# Fitting an antibody to the charged helices of ribosomal protein S21

A helical surface crowded with lysine, arginine, glutamate and glutamine poses an awkward chemical problem. These side chains are flexible and comfortable in water, and the hydrophobic residues lie scattered among them. A binder has to cover the greasy patches while compensating any polar group it buries.

The target here was 30S ribosomal protein S21 from Halococcus salifodinae: MHIDKGAGGEFEMASIKSQMRREMKKQERRQIREYKKQLRKQGVPSKERSRLVREFKKELRKQRRNVLRNV

The starting binder was an antibody Fv: VH: QVQLVQSGGEVKKPGASVKVSCKASGYYTWFDAISWVRQAPGQGLEWMGWIQNSDIQMNYEQKFQGRVTMTTDTSTGTAYMELRSLTSDDTAVYYCARQPVFLFLPPSGGDIDVWGQGTTVTVSS VL: DIQLTQSPDSLAVSLGERATINCKSSQSLYESRFFINYLAWYQQKPGQPPKLLIYWAFTRASGVPDRFSGSGSGTDFTLTISSLQAEDVAVYYCQQAGETPLTFGGGTKVDIK

All structures were generated by a model, and the binding effects were predicted from those interfaces, with nothing measured. Numbering runs sequentially along each chain. Antibody residues carry a VH or VL label, and the rest belong to the target. Each mutant was made from the running best, initially the starting Fv, and its replacements were kept only if it came out ahead.

## The VL loops and their surroundings

Think of the first mutant, VH V101S with VL F34Y and VL R60Y, as a predicted downgrade to binding. VL Y34, in CDR-L1, kept the phenylalanine's backbone hydrogen bond to Y35 and its packing against Y35, E55 and F56. The other positions made no steady contact before or after, so the contacts left the loss unexplained.

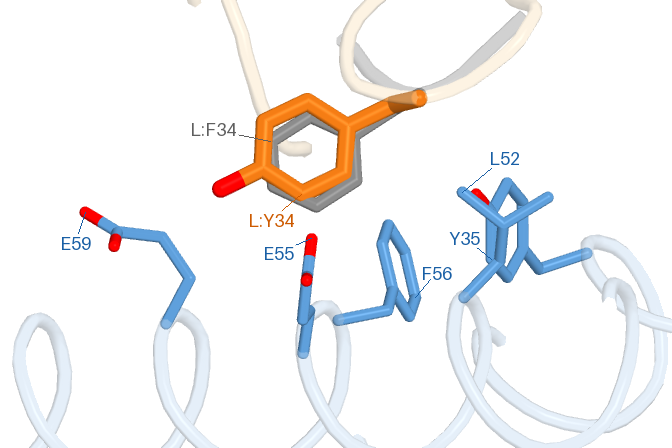
VL F34Y beside target Y35, E55 and F56, with the old side chain gray, the new one orange and target residues blue. In every panel, a dashed line is a polar contact in that particular model; the text goes by what most predictions agree on, which may be fewer bonds.

The VL F58L mutant was built from the running best and was predicted to be the weaker binder. In CDR-L2, the phenylalanine had lain against Q38, K41 and Q42. Leucine lost K41, despite a new backbone hydrogen bond elsewhere between VH G110 and R30. A broad ring probably covered these long side chains better.

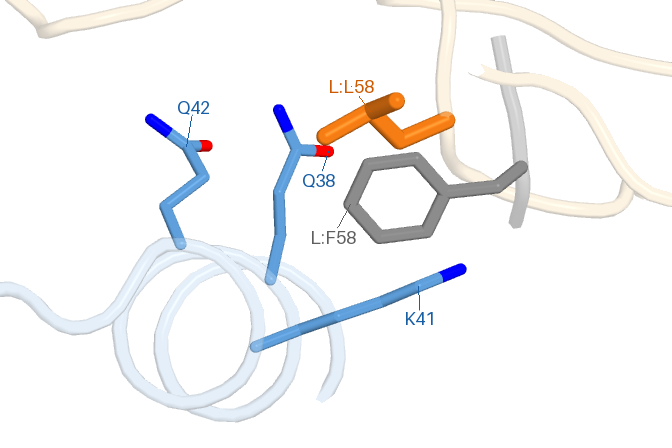
VL F58L with target Q38, K41 and Q42.

Against the target, the mutant combining VH Y27V, VH I112V and VL Y55D performed far worse than the running best in the prediction. The original residues had only grazed Q19, Q27 and E34, respectively, and the mutant could not be placed reliably. An aspartate near E34 might have been repelled, but this mutant could not isolate that effect.

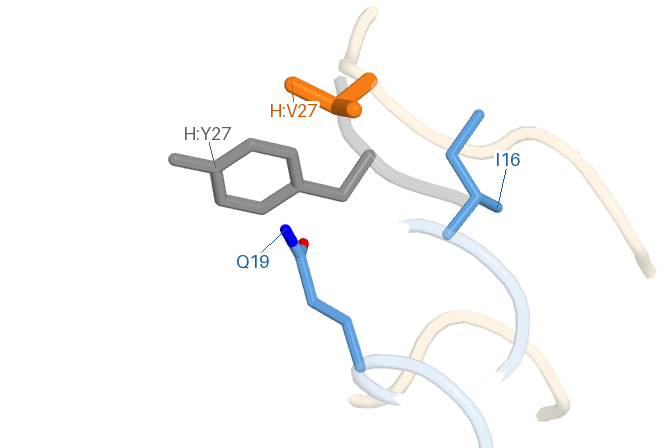
VH Y27V with target I16 and Q19.

When VL F34L was introduced alone, the predicted complex was much weaker. No trustworthy pose emerged to replace the one in which the ring met Y35, E55 and F56. Leucine is hydrophobic too, so the flat aromatic shape was probably what suited this patch.

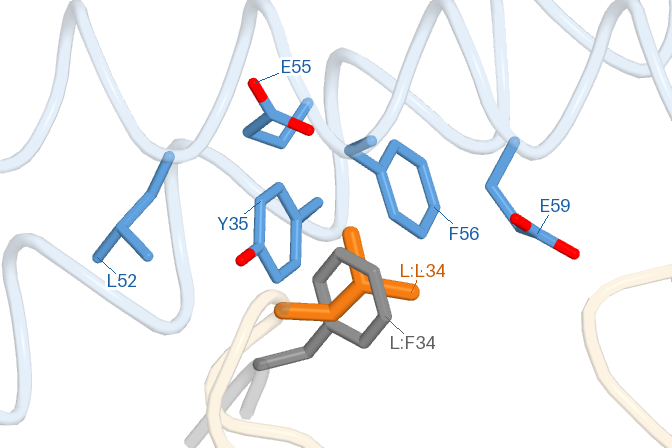
VL F34L with target Y35, E55 and F56.

The computed effect of VH D32N, VH G110D and VL Y55K on binding was negative. VL K55 formed a salt bridge with E34, and VH F31 gained packing on M24 and Q27. However, VL R60 now sat near the like-charged K41, and VH D110 lost the glycine's faint contact with Q27. VH position 32 traded a light touch on V67 for one on Q27. A new salt bridge did not guarantee a better interface.

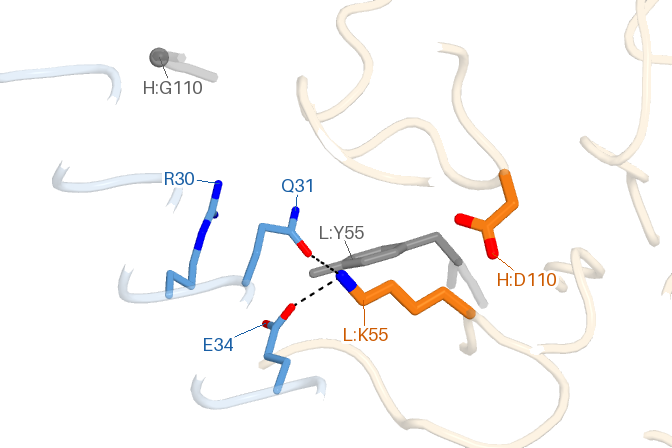
VL Y55K and VH G110D with target R30, Q31 and E34.

It would seem that VL W56L left predicted affinity far lower. This CDR-L2 tryptophan had spanned E34, Y35, Q38 and F56, with a backbone hydrogen bond to Q38. With leucine, the binding pose became uncertain, plausibly because a small branched side chain could not replace so broad a surface.

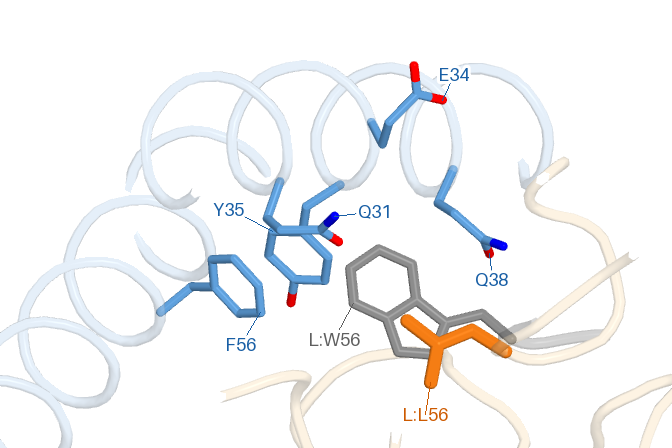
VL W56L laid onto the earlier design's pose, with target E34, Y35, Q38 and F56.

## The target stretch from Q31 to L52

Think of VL F35L as a predicted upgrade to binding. The CDR-L1 phenylalanine had rested on V44 and L52. Leucine packed on L39 and L52 instead and kept the backbone hydrogen bond to Q42, while VH G110 gained one to Q27. This aliphatic patch may have accommodated a compact side chain better than a ring. The mutant became the running best.

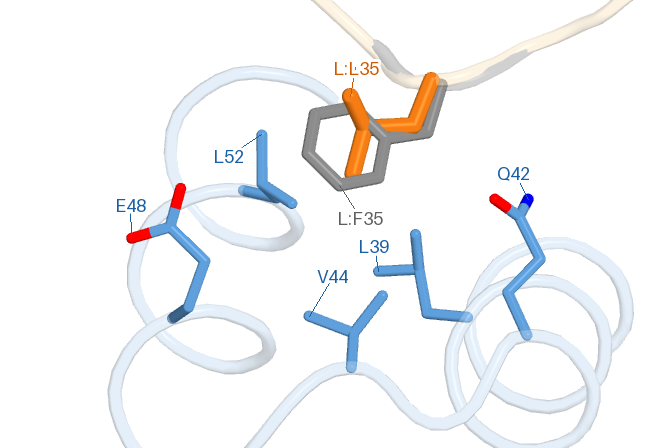
VL F35L with target L39, Q42, V44 and L52.

The next mutant added VH Y27Q, VL Y30F and VL T59V to the running best, and was modelled as the weaker binder. VL V59 still packed on E34 but lacked the hydroxyl to hydrogen-bond with Q38. VH Q27 gave up packing on E23, and VL F30 no longer brushed Q42. The pose shifted, bringing VH Y28 onto Q19 and VH L103 onto F56 and E59, but separating VL W56 from Q38. Losing the hold on Q38 was a plausible cause, though no single replacement could be blamed.

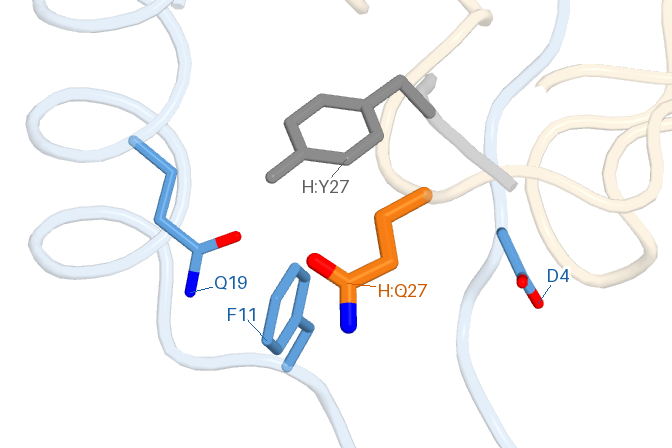
VH Y27Q with target D4, F11 and Q19, the old binder laid onto the new pose.

The VL Y55L mutant was predicted to perform far worse than the running best. This framework tyrosine had been hydrogen-bonded to Q31, whereas leucine made no steady contact. In the shifted pose, VH L105 gained a backbone hydrogen bond to Q31, but VL W56 lost E34 and VH G110 lost Q27. All three mutants lacking this tyrosine had fared badly, suggesting that its ring and hydroxyl helped seat the antibody.

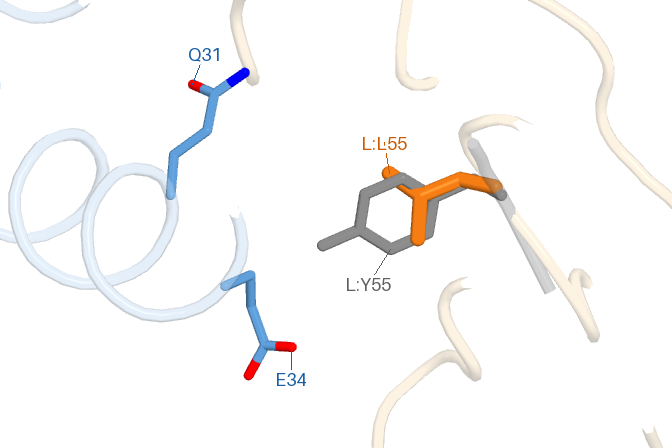
VL Y55L with target Q31 and E34.

## The VH loops and the rim of the site

When VH Y28I, VH T29F and VH F31M were introduced into CDR-H1, the modelled complex was about as tight as before. VH M31 packed on M20, V67, N70 and V71, where phenylalanine had only skimmed V67, and VH L103 reached F56. But VH I28 lost the tyrosine's packing on I16 and M20, and VH position 29 stayed out of contact. The gains and losses may have cancelled.

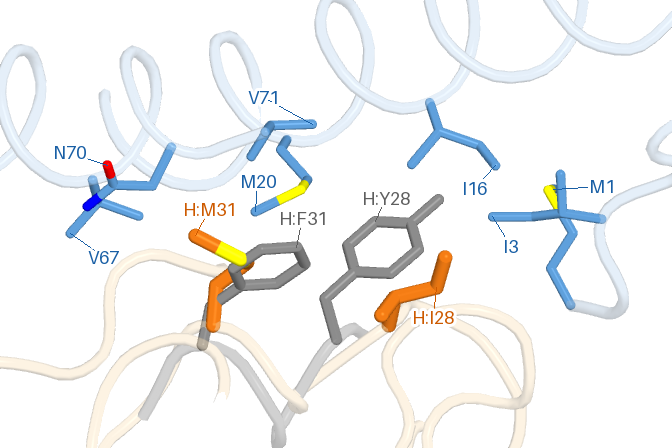
VH F31M and VH Y28I with target I16, M20, V67, N70 and V71.

The predicted effect of VH D55S on binding was neutral. Both residues only grazed N70 from CDR-H2, so the charge probably contributed little. The bond between VH G110 and Q27 disappeared without evident cost.

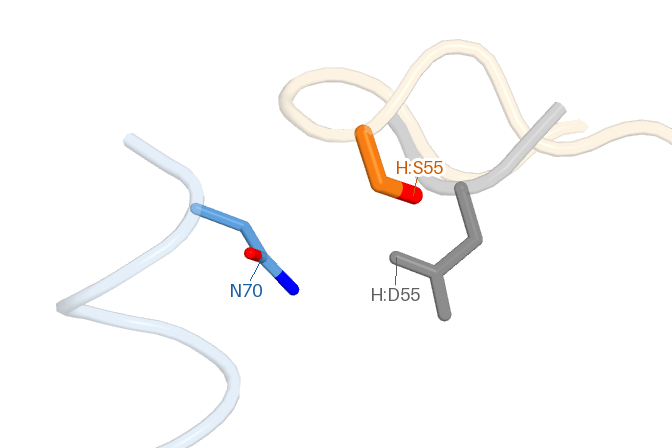
VH D55S with target N70.

It would seem that VL S62T left computed affinity about where it was. Both small hydroxyl side chains sat at the edge of R30, where an extra methyl probably had little to do. Elsewhere, VH L103 gained F56 and VL L35 lost L39.

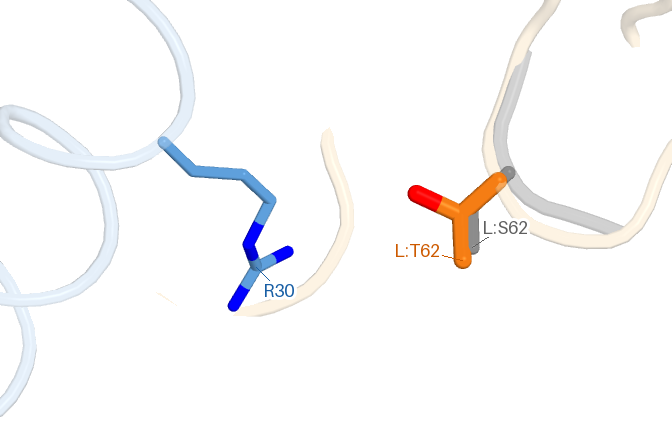
VL S62T with target R30.

Think of VH Y28I on its own as neutral for predicted binding. Isoleucine kept M20 but lost I16, and VH G110 again let go of Q27. The ring appeared dispensable here.

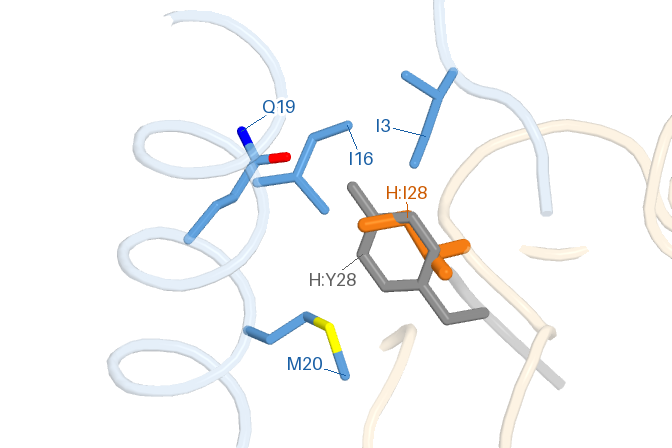
VH Y28I with target I16, Q19 and M20.

A mutant carrying VH G26V, VH F31I and VH I112V was predicted to be neither stronger nor weaker than the running best. VH V26, like the glycine, made no steady contact, and VH I31 lost the slight touch on V67. VH V112 settled more closely on Q27, and VH N53 gained a backbone hydrogen bond to N70. VH I112V was therefore tolerated, at least in this company.

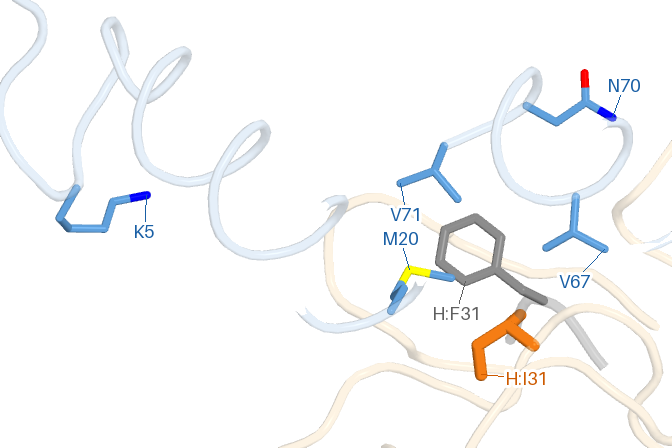
VH F31I with target M20, V67, N70 and V71.

Against the target, the mutant with VH W30L, VH S54Y and VL I36L was computed to perform better than the running best. Serine had hardly reached N70, but VH Y54 packed along N66, V67 and N70, with a backbone hydrogen bond to N70. VL L36 added Q38 to the isoleucine's contact with Y35, and VH position 30 had no steady contact either way. The wider coverage offered a likely explanation, though the credit could not be divided. All three replacements were carried forward.

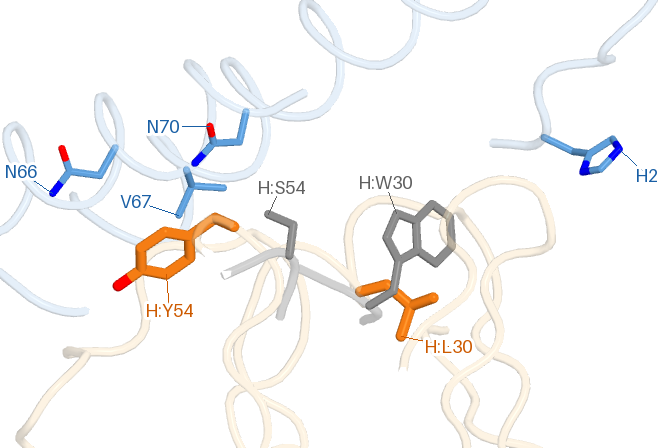
VH S54Y and VH W30L with target N66, V67 and N70.

When VH F31Y was introduced, the predicted complex was essentially no different in strength. The phenylalanine had by then settled on M20 and V71, and tyrosine did the same, its hydroxyl apparently adding little.

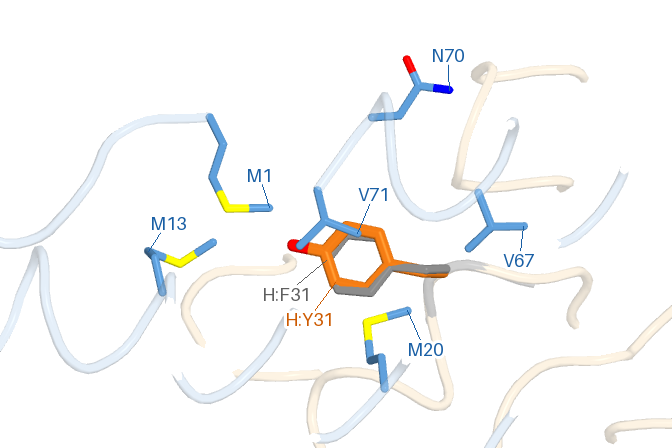
VH F31Y with target M20 and V71.

The modelled effect of VH Y27S on binding was neutral. A marginal contact with I16 became one with I3. This suggested that the ring mattered little, and that the earlier losses involving this position may have come from the accompanying replacements.

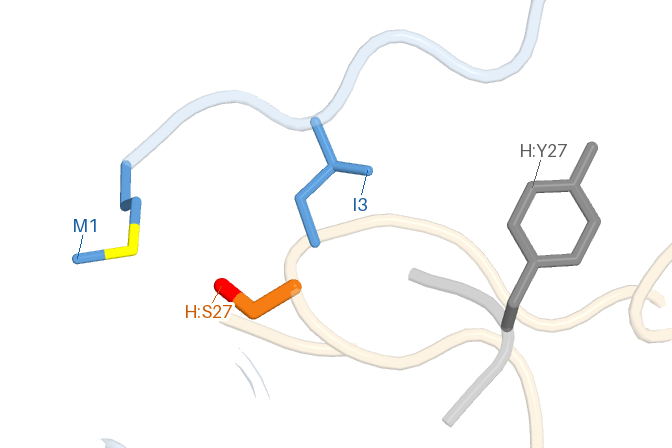
VH Y27S with target M1 and I3, the old binder laid onto the new pose.

It would seem that VH F102L, VH L103E and VL T100G together left predicted affinity unchanged. In CDR-H3, a light contact with Q63 passed from position 103 to 102, and VH S108 gained packing on M24. VL position 100 made no steady contact with either residue. These positions probably bore little of the load.

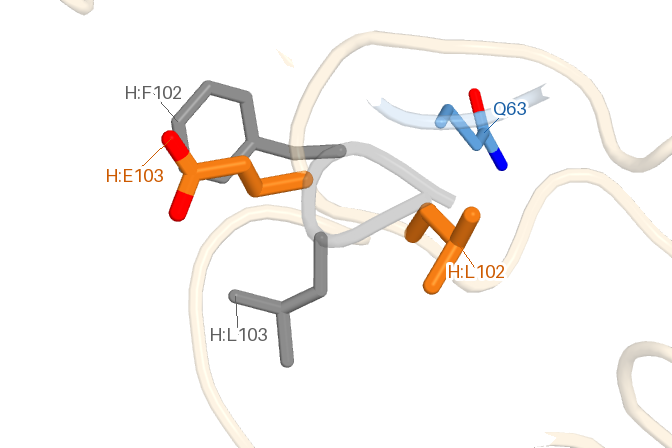
VH L103E and VH F102L with target Q63.

## The interface as a whole

The best design carried VH W30L, VH S54Y, VL F35L and VL I36L. It had a confidently modelled interface and was predicted to bind far better than the starting Fv.

Its sequence was: VH: QVQLVQSGGEVKKPGASVKVSCKASGYYTLFDAISWVRQAPGQGLEWMGWIQNYDIQMNYEQKFQGRVTMTTDTSTGTAYMELRSLTSDDTAVYYCARQPVFLFLPPSGGDIDVWGQGTTVTVSS VL: DIQLTQSPDSLAVSLGERATINCKSSQSLYESRFLLNYLAWYQQKPGQPPKLLIYWAFTRASGVPDRFSGSGSGTDFTLTISSLQAEDVAVYYCQQAGETPLTFGGGTKVDIK

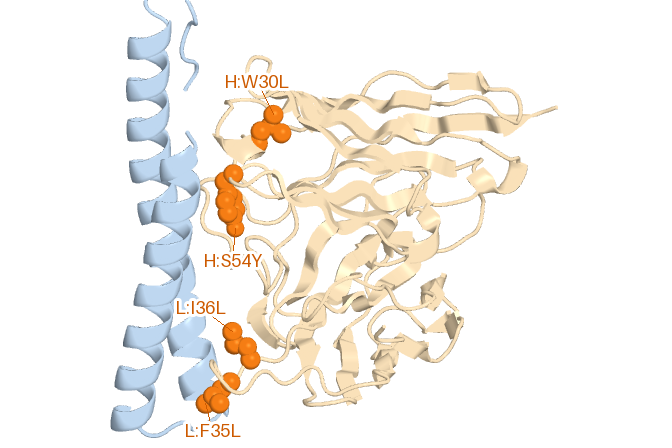
The final complex, with the target pale blue, the binder pale orange and side chains that differ from the start as orange spheres.

The predictions favored an aromatic core in VL: F34 against target Y35, E55 and F56, W56 across E34, Y35, Q38 and F56, and F58 over Q38, K41 and Q42. They also favored VL Y55, hydrogen-bonded to Q31. Leucine was the replacement to avoid at all four positions, yet it was preferred at VL 35, against L39 and L52. The best design also kept the hydroxyl of VL T59 at Q38 and the salt bridge from VL R33 to E59, although neither was tested alone.

Tyrosine at VH 54, along N66, V67 and N70, and leucine at VL 36 were favored as part of a group. VH 27, 28, 31 and 55 and VL 62 tolerated change without gain. Above all, the predictions favored hydrophobic side chains shaped to each patch, and gave no support to trading the VL Y55 ring for a charge.